Side-chain replacements in a minibinder against a cytochrome c domain protein

Our target was a Planctomycete-type cytochrome c domain-containing protein from Pseudomonadota.

Target sequence: MTTTSFTTFAQVQSALQNFVTTNGIPVNQAPHGNMWERGSTADDQYKSFVTGDAIPGFKILIPGNGEGSNIILALRGNAPFDGSQFPRMPAGGPVYLDDDTINAISAWITAGAKQ

Starting binder sequence: MKIEKLLKKYEPPIKELIEEAIEELEKKGRGSLMKGREFKIPKSEDFPDSFFYPMAFDYGDYNVNLYVVIFPDEDIPDDELILKIHVFVEKKPQ

In silico complex, binder last:
């Protein structure tokens, strides 16, 4: 992907799910579980992702603030996901999501995390 | 304070998780690994129905981060909570 841009939740969800599926990452072994597939409908999954907590006390994201969102901090390995409290996502690697995709998710959040 | 009582009760499965993670990371040649286990526990006045507790400690040649996650779930009885215990085990760098 040379230039990645997301305007919908479905695009963000697919990028995250494709990454974990392609790399055999067991999301269920993380305390937060599969944050982008919580619920039986697309609407429930969207609501859970944009308004919910990864774990109690840690919102997944902050609409309007991509780089300040926990999911972005975790994907980049920025504090507190730099090993100080939590490992970078996915825990233990060795493969991490590419910068272009992370930047596109961050931009989608900054734009308001629209469905 | 009351979280110590919960941790003491679940010390055996926590130790099992750490040992399982160590065995797997050594077998696979990995430097670190996360493993988790889920339980159903009764609601308690000792802690909120929803909370998170992190703890870090040494375990031989490994660093361990313990993550305790508690939350209610609509698919279980109203007087019970989900307890998730996760350990992230890393080989010490030296």
């Amino acid at each position: 992907m040379t230039t990645t841009s997301f305007t919908t939740f479905a695009q963000v969800q697919s990028a995250l799910q494709n990454f974990v599926t392609t790399n055999g990452i067991p999301v269920n072994q993380a305390p937060h579980g599969n944050m982008w597939e919580r619920g039986s409908t697309a609407d429930d999954q969207y609501k859970s992702f944009v308004t919910g907590d990864a774990i109690p006390g840690f919102k997944i994201l902050i609409p309007g603030n991509g780089e300040g969102s926990n999911i972005i901090l975790a994907l980049r390995g920025n504090a507190p996901f730099d090993g100080s409290q939590f490992p970078r996502m996915p825990a233990g690697g060795p493969v991490y999501l590419d910068d272009d995709t992370i930047n596109a998710i961050s931009a989608w959040i900054t734009a308001g995390a629209k469905q | 304070m009351k979280i110590e009582k919960l941790l003491k009760k679940y010390e055996p499965p926590i130790k099992e998780l750490i040992e399982e993670a160590i065995e797997e990371l050594e077998k696979k040649g990995r430097g670190s690994l996360m493993k988790g286990r889920e339980f159903k526990i009764p609601k308690s006045e000792d802690f909120p129905d929803s909370f998170f507790y992190p703890m870090a400690f040494d375990y031989g040649d490994y660093n361990v981060n313990l993550y305790v996650v508690i939350f209610p779930d609509e698919d279980i009885p109203d007087d019970e909570l989900i307890l998730k215990i996760h350990v992230f085990v890393e080989k010490k760098p030296q």

The structures and outcomes here were all computed, not measured, so take every effect on binding as a prediction.

We began with S50F, in a binder loop where Ser50 only grazed the target's Pro56. The replacement was predicted to leave binding essentially unchanged. The new ring lay against the target's Asp53 and Pro56, but added contact brought no clear gain, and the starting design remained the parent, the best so far and the base for the next design.

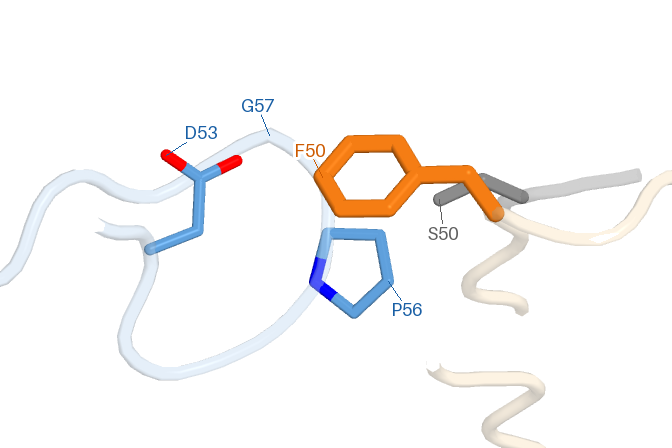
S50F beside target Asp53, Pro56 and Gly57, with the old side chain in gray, the new one in orange and the target's residues in blue. In every panel, a dashed line is a polar contact in that particular model; the discussion ignores those that don't recur across predictions.

Next door, F51I replaced a residue of the binder's second strand that also just brushed target Pro56. The expected effect on affinity was detrimental. Isoleucine brushed the same proline, and binder Ser50 now packed against it, so the contacts did not explain the loss.

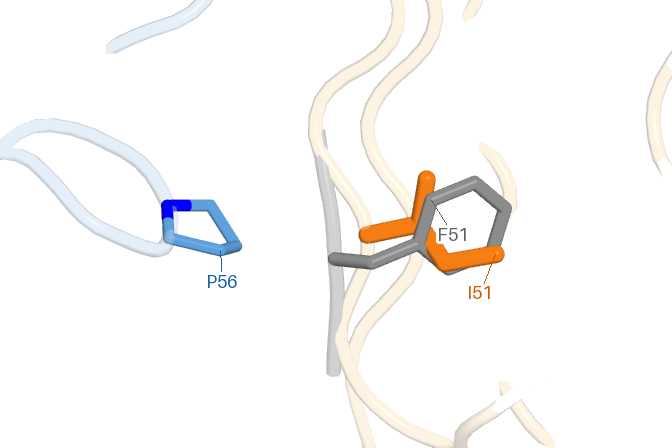
F51I near the target's Pro56.

F51H+F88L changed that same phenylalanine along with Phe88, which rested on the target's Pro87, Ala91 and Gly92 from the binder's fourth strand. Compared with the parent, this design was predicted to have much lower affinity. No reliable bound arrangement emerged. Both large hydrophobic rings may have mattered, but we could not divide the blame.

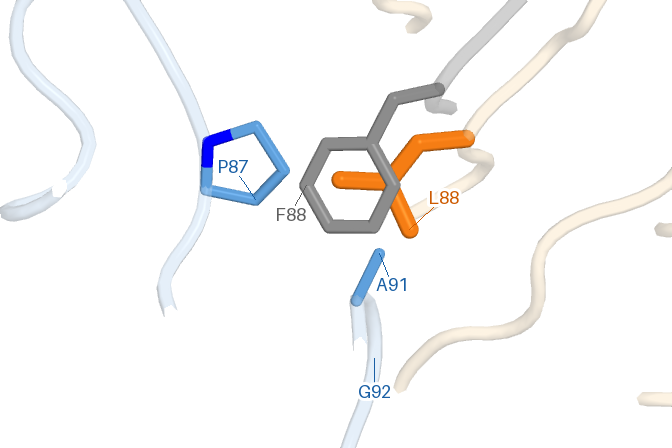
F88L with the target's Pro87, Ala91 and Gly92.

S50V+F52V paired the loop serine near target Pro56 with binder Phe52, which lay against the target's Ile55, Pro56, Phe58 and Phe86. The modelled change in binding was a large decrease, and the binder could not be placed with confidence. Valine was probably too short to cover that hydrophobic patch, although the replacement at position 50 may have contributed.

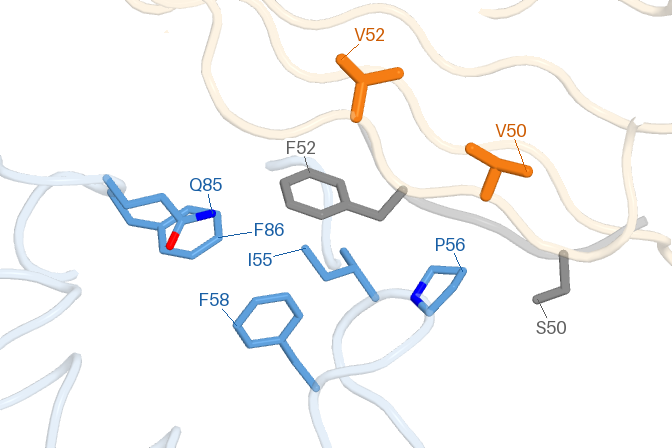
S50V+F52V laid onto the parent's pose, with target Ile55, Pro56, Phe58, Gln85 and Phe86.

Y67W took us to the binder's third strand, where Tyr67 packed against target Pro31 and Phe86 and hydrogen-bonded to the backbone of Gln85. The replacement weakened predicted binding. Tryptophan kept the packing and reached target Pro87, while binder Met34 picked up target Gln29, but the hydrogen bond was gone. Tyrosine's hydroxyl was apparently worth more than a larger ring.

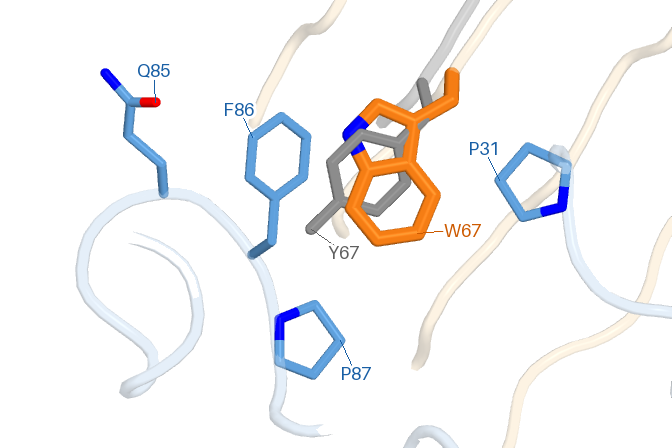
Y67W among the target's Pro31, Gln85, Phe86 and Pro87.

With F52L we returned to the binder ring that covered target Ile55, Pro56, Phe58 and Phe86. The computed effect on affinity was unfavorable. Leucine held on to the rest of the patch but lost Pro56, and binder Tyr67 came away from target Pro31. Hydrophobic character alone seemed insufficient here, and the breadth of an aromatic ring probably helped span the site.

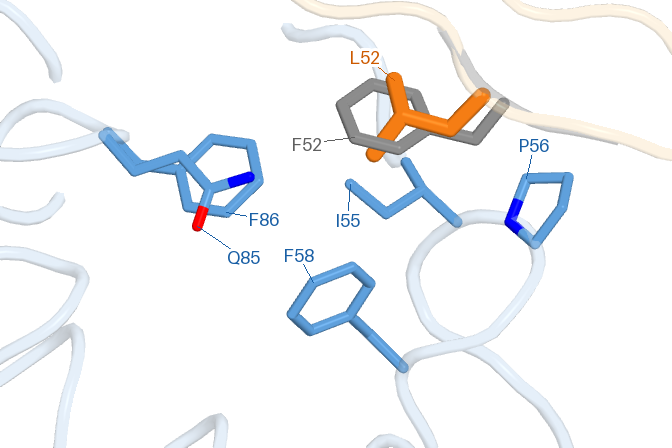
F52L facing the target's Ile55, Pro56, Phe58, Gln85 and Phe86.

M34N+K84S changed the binder's Met34, which packed against target Pro31 and Ala91, and its Lys84, which hydrogen-bonded to the backbone of Pro31. Relative to the parent, affinity was predicted to fall sharply. The model found no convincing way to seat the binder. Shorter polar side chains may have given up both methionine's hydrophobic contact and lysine's reach, though neither replacement was tested alone.

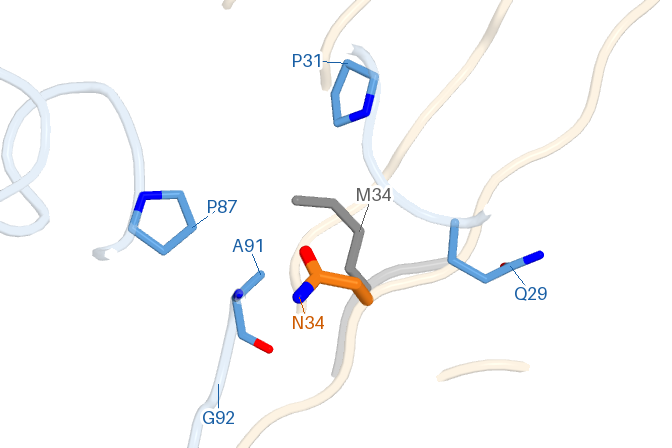
M34N laid onto the parent's pose, with target Gln29, Pro31, Pro87, Ala91 and Gly92.

In S32G+F88L, the binder's Ser32 had made only glancing contact with target Gly92, while Phe88 had covered Pro87, Ala91 and Gly92. The prediction for binding was a large decrease. Gly32 still skimmed target Gly92, but Leu88 no longer reached it, and binder Tyr67 lost its hydrogen bond to target Gln85. Both designs carrying Leu88 had now fared badly, which suggested that a flat ring suited this surface. Still, each had another replacement, and glycine could have loosened the first strand.

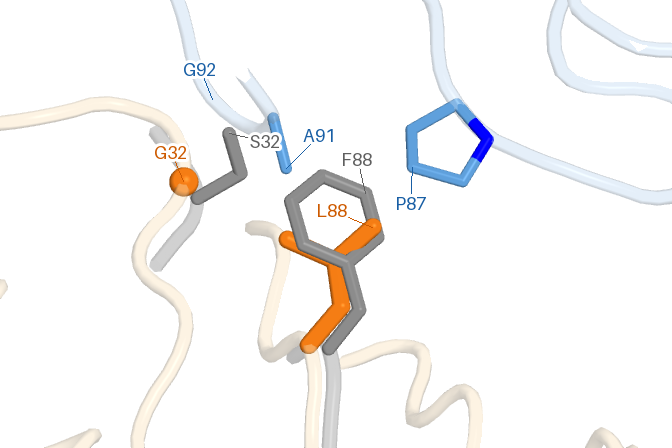
S32G+F88L near the target's Pro87, Ala91 and Gly92.

H86I replaced a binder histidine that hydrogen-bonded to the backbone of target Gln29 and packed along Gln29, Ala30 and Pro31. It greatly weakened binding in the prediction, leaving no trustworthy complex to inspect. A branched, nonpolar side chain may have fitted poorly against this stretch of exposed polar backbone.

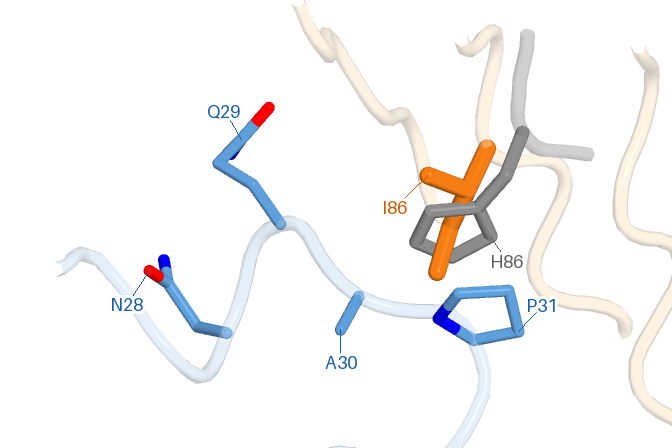
H86I laid onto the parent's pose, with target Asn28, Gln29, Ala30 and Pro31.

F51I+K84I combined changes to binder Phe51, at the fringe of target Pro56, and Lys84, bonded to the backbone of target Pro31. The expected effect on affinity was severely detrimental, with no dependable binding geometry. F51I alone had done less harm, so the lysine replacement probably added to the damage. An isoleucine side chain cannot donate a hydrogen bond.

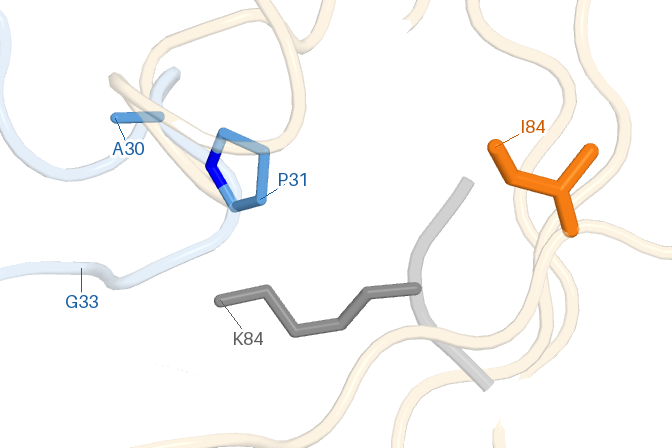
K84I laid onto the parent's pose, with target Ala30, Pro31 and Gly33.

K84S+H86N changed the binder residues that hydrogen-bonded to the backbones of target Pro31 and Gln29, respectively. Against the parent, this design was predicted to lose a great deal of affinity, and its position on the target was unresolved. Both new residues were polar, but serine probably could not reach as lysine had. The part played by asparagine remained unclear.

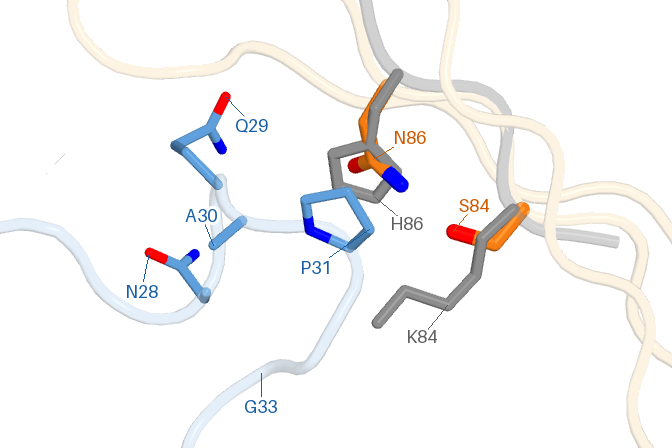
K84S+H86N laid onto the parent's pose, with target Asn28, Gln29, Ala30, Pro31 and Gly33.

N65R altered a residue on the binder's third strand that had scarcely met target Gln85. The computed change in binding was an increase. Arginine packed against Gln85 and hydrogen-bonded to the backbones of target Gly83, Ser84 and Gln85, while binder Met34 gained contact with target Gln29. Arginine's length and its fan of hydrogen-bond donors likely let it engage a loop that asparagine could hardly reach. This design became the parent.

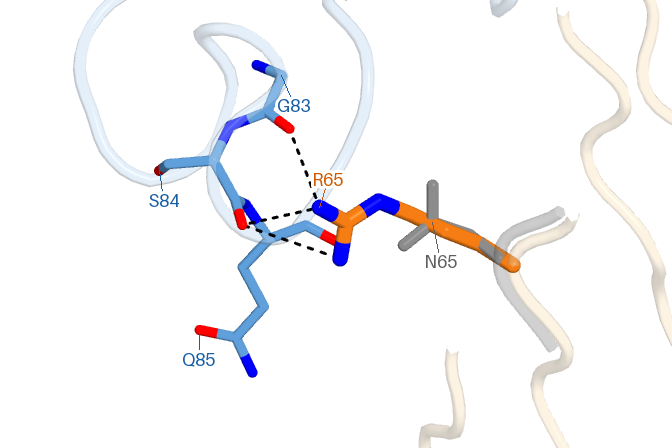
N65R alongside the target's Gly83, Ser84 and Gln85.

On that background came G36A+H86S. Binder Gly36 had made a backbone hydrogen bond to target Gln29, and His86 had bonded to Gln29 and lain along Gln29, Ala30 and Pro31. Together the replacements strengthened predicted binding. Ala36 kept the backbone bond and added packing on Gln29. Ser86 touched only Pro31, but binder Lys84 now bonded to the backbones of target Asn28 and Ala30. Elsewhere, binder Phe71 lost contacts it had in the parent with target Arg38, Ile55 and Pro56.

So histidine was not indispensable. A small serine may have made room for the lysine, in a way that isoleucine would not, although we could not separate its contribution from alanine's. Both replacements joined N65R in the new parent.

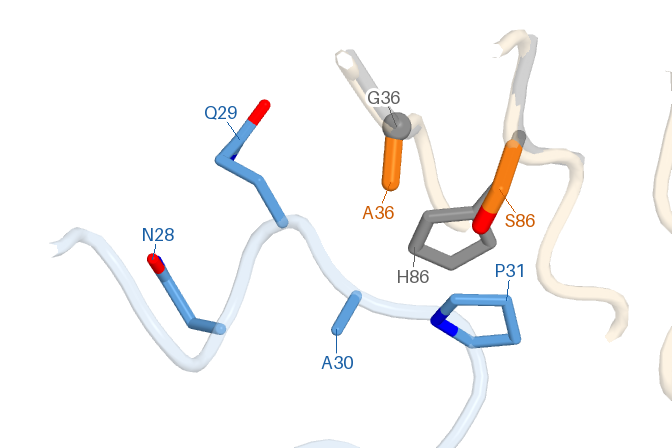
G36A+H86S beside the target's Asn28, Gln29, Ala30 and Pro31.

A36L enlarged the binder alanine that packed against target Gln29 and bonded to it through the backbone. The modelled effect on affinity was detrimental. Leucine kept those contacts and added target Ala30, and binder Phe71 met target Arg38, Asp53 and Ile55. However, the binder's Met34, Ser50 and Tyr67 lost their packing on the target's Pro87, Pro56 and Pro31, respectively. The extra bulk seemed to shift the binder, trading away contacts across the interface.

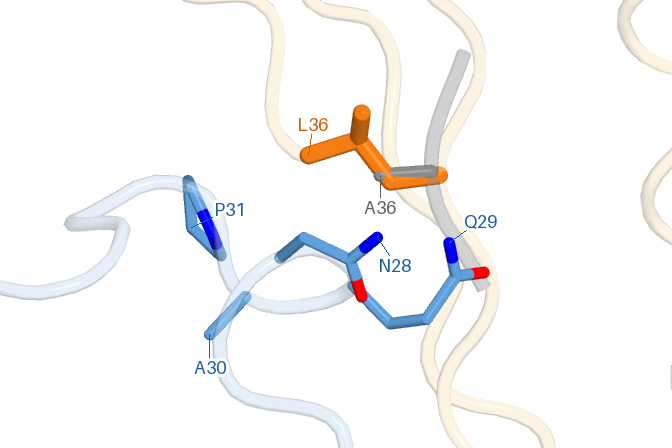
A36L against the target's Asn28, Gln29, Ala30 and Pro31.

R30Q+I70Q changed the binder's Arg30, which hydrogen-bonded from a loop to the backbones of target Gly92 and Gly93, and Ile70, which lightly touched target Pro56. The pair was predicted to roughly preserve the parent's affinity. Gln30 only skirted the glycines, Gln70 stayed marginal, and binder Phe88 lost target Gly92. The arginine's bonds may have been worth little, unless the other replacement compensated. We kept the parent.

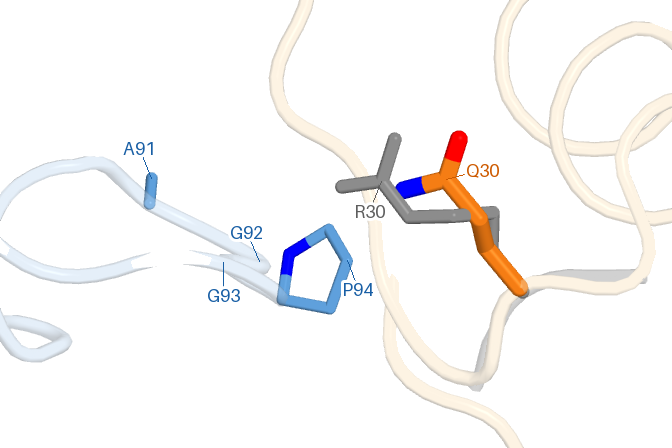
R30Q near the target's Ala91, Gly92, Gly93 and Pro94.

K84E+S86P replaced binder Lys84, which bonded to the backbones of target Asn28 and Ala30 and packed on Pro31, and Ser86, which also rested on Pro31. The predicted change in binding was a steep decrease, and no credible complex formed. Glutamate cannot donate hydrogen bonds to backbone carbonyls as lysine does, and proline tends to disrupt a strand, so either could have been responsible.

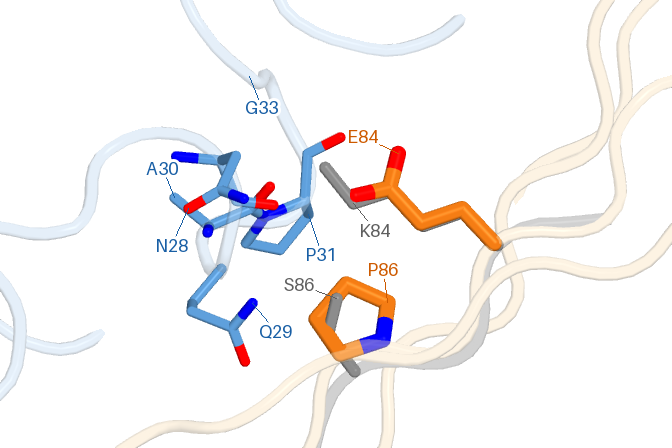
K84E+S86P laid onto the parent's pose, with target Asn28, Gln29, Ala30, Pro31 and Gly33.

The best design overall was therefore G36A+N65R+H86S, with a confidently modelled interface and predicted binding far better than that of the starting design.

Its sequence was: MKIEKLLKKYEPPIKELIEEAIEELEKKGRGSLMKAREFKIPKSEDFPDSFFYPMAFDYGDYNVRLYVVIFPDEDIPDDELILKISVFVEKKPQ

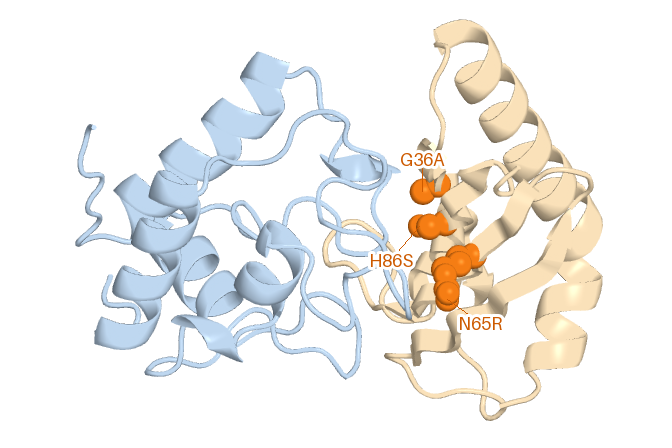
The whole final complex, with the target in pale blue, the binder in pale orange and the side chains that differ from the start as orange spheres.

What did this target want from a binder? The predictions favored aromatic rings over its hydrophobic loop surfaces: binder Phe52 on the patch around target Pro56, Tyr67 on target Pro31 and Phe86 with its hydroxyl bond to Gln85, and probably Phe88 on target Pro87 to Gly92. They also favored long hydrogen-bond donors reaching exposed backbone, with binder Arg65 at target Gly83 to Gln85 and, on evidence from paired replacements, Lys84 at target Asn28 to Pro31. Near that lysine they preferred small residues, Ala36 and Ser86 together, alongside the flexible, hydrophobic Met34.

Binder positions 30, 50 and 70 looked more forgiving. The predictions argued against shrinking the interface rings, tryptophan at 67, leucine at 36, isoleucine at 51 or 86, and giving up the lysine at 84. More contact was no guarantee of better predicted binding, and the favored side chains were those whose reach and chemistry matched the surface in front of them.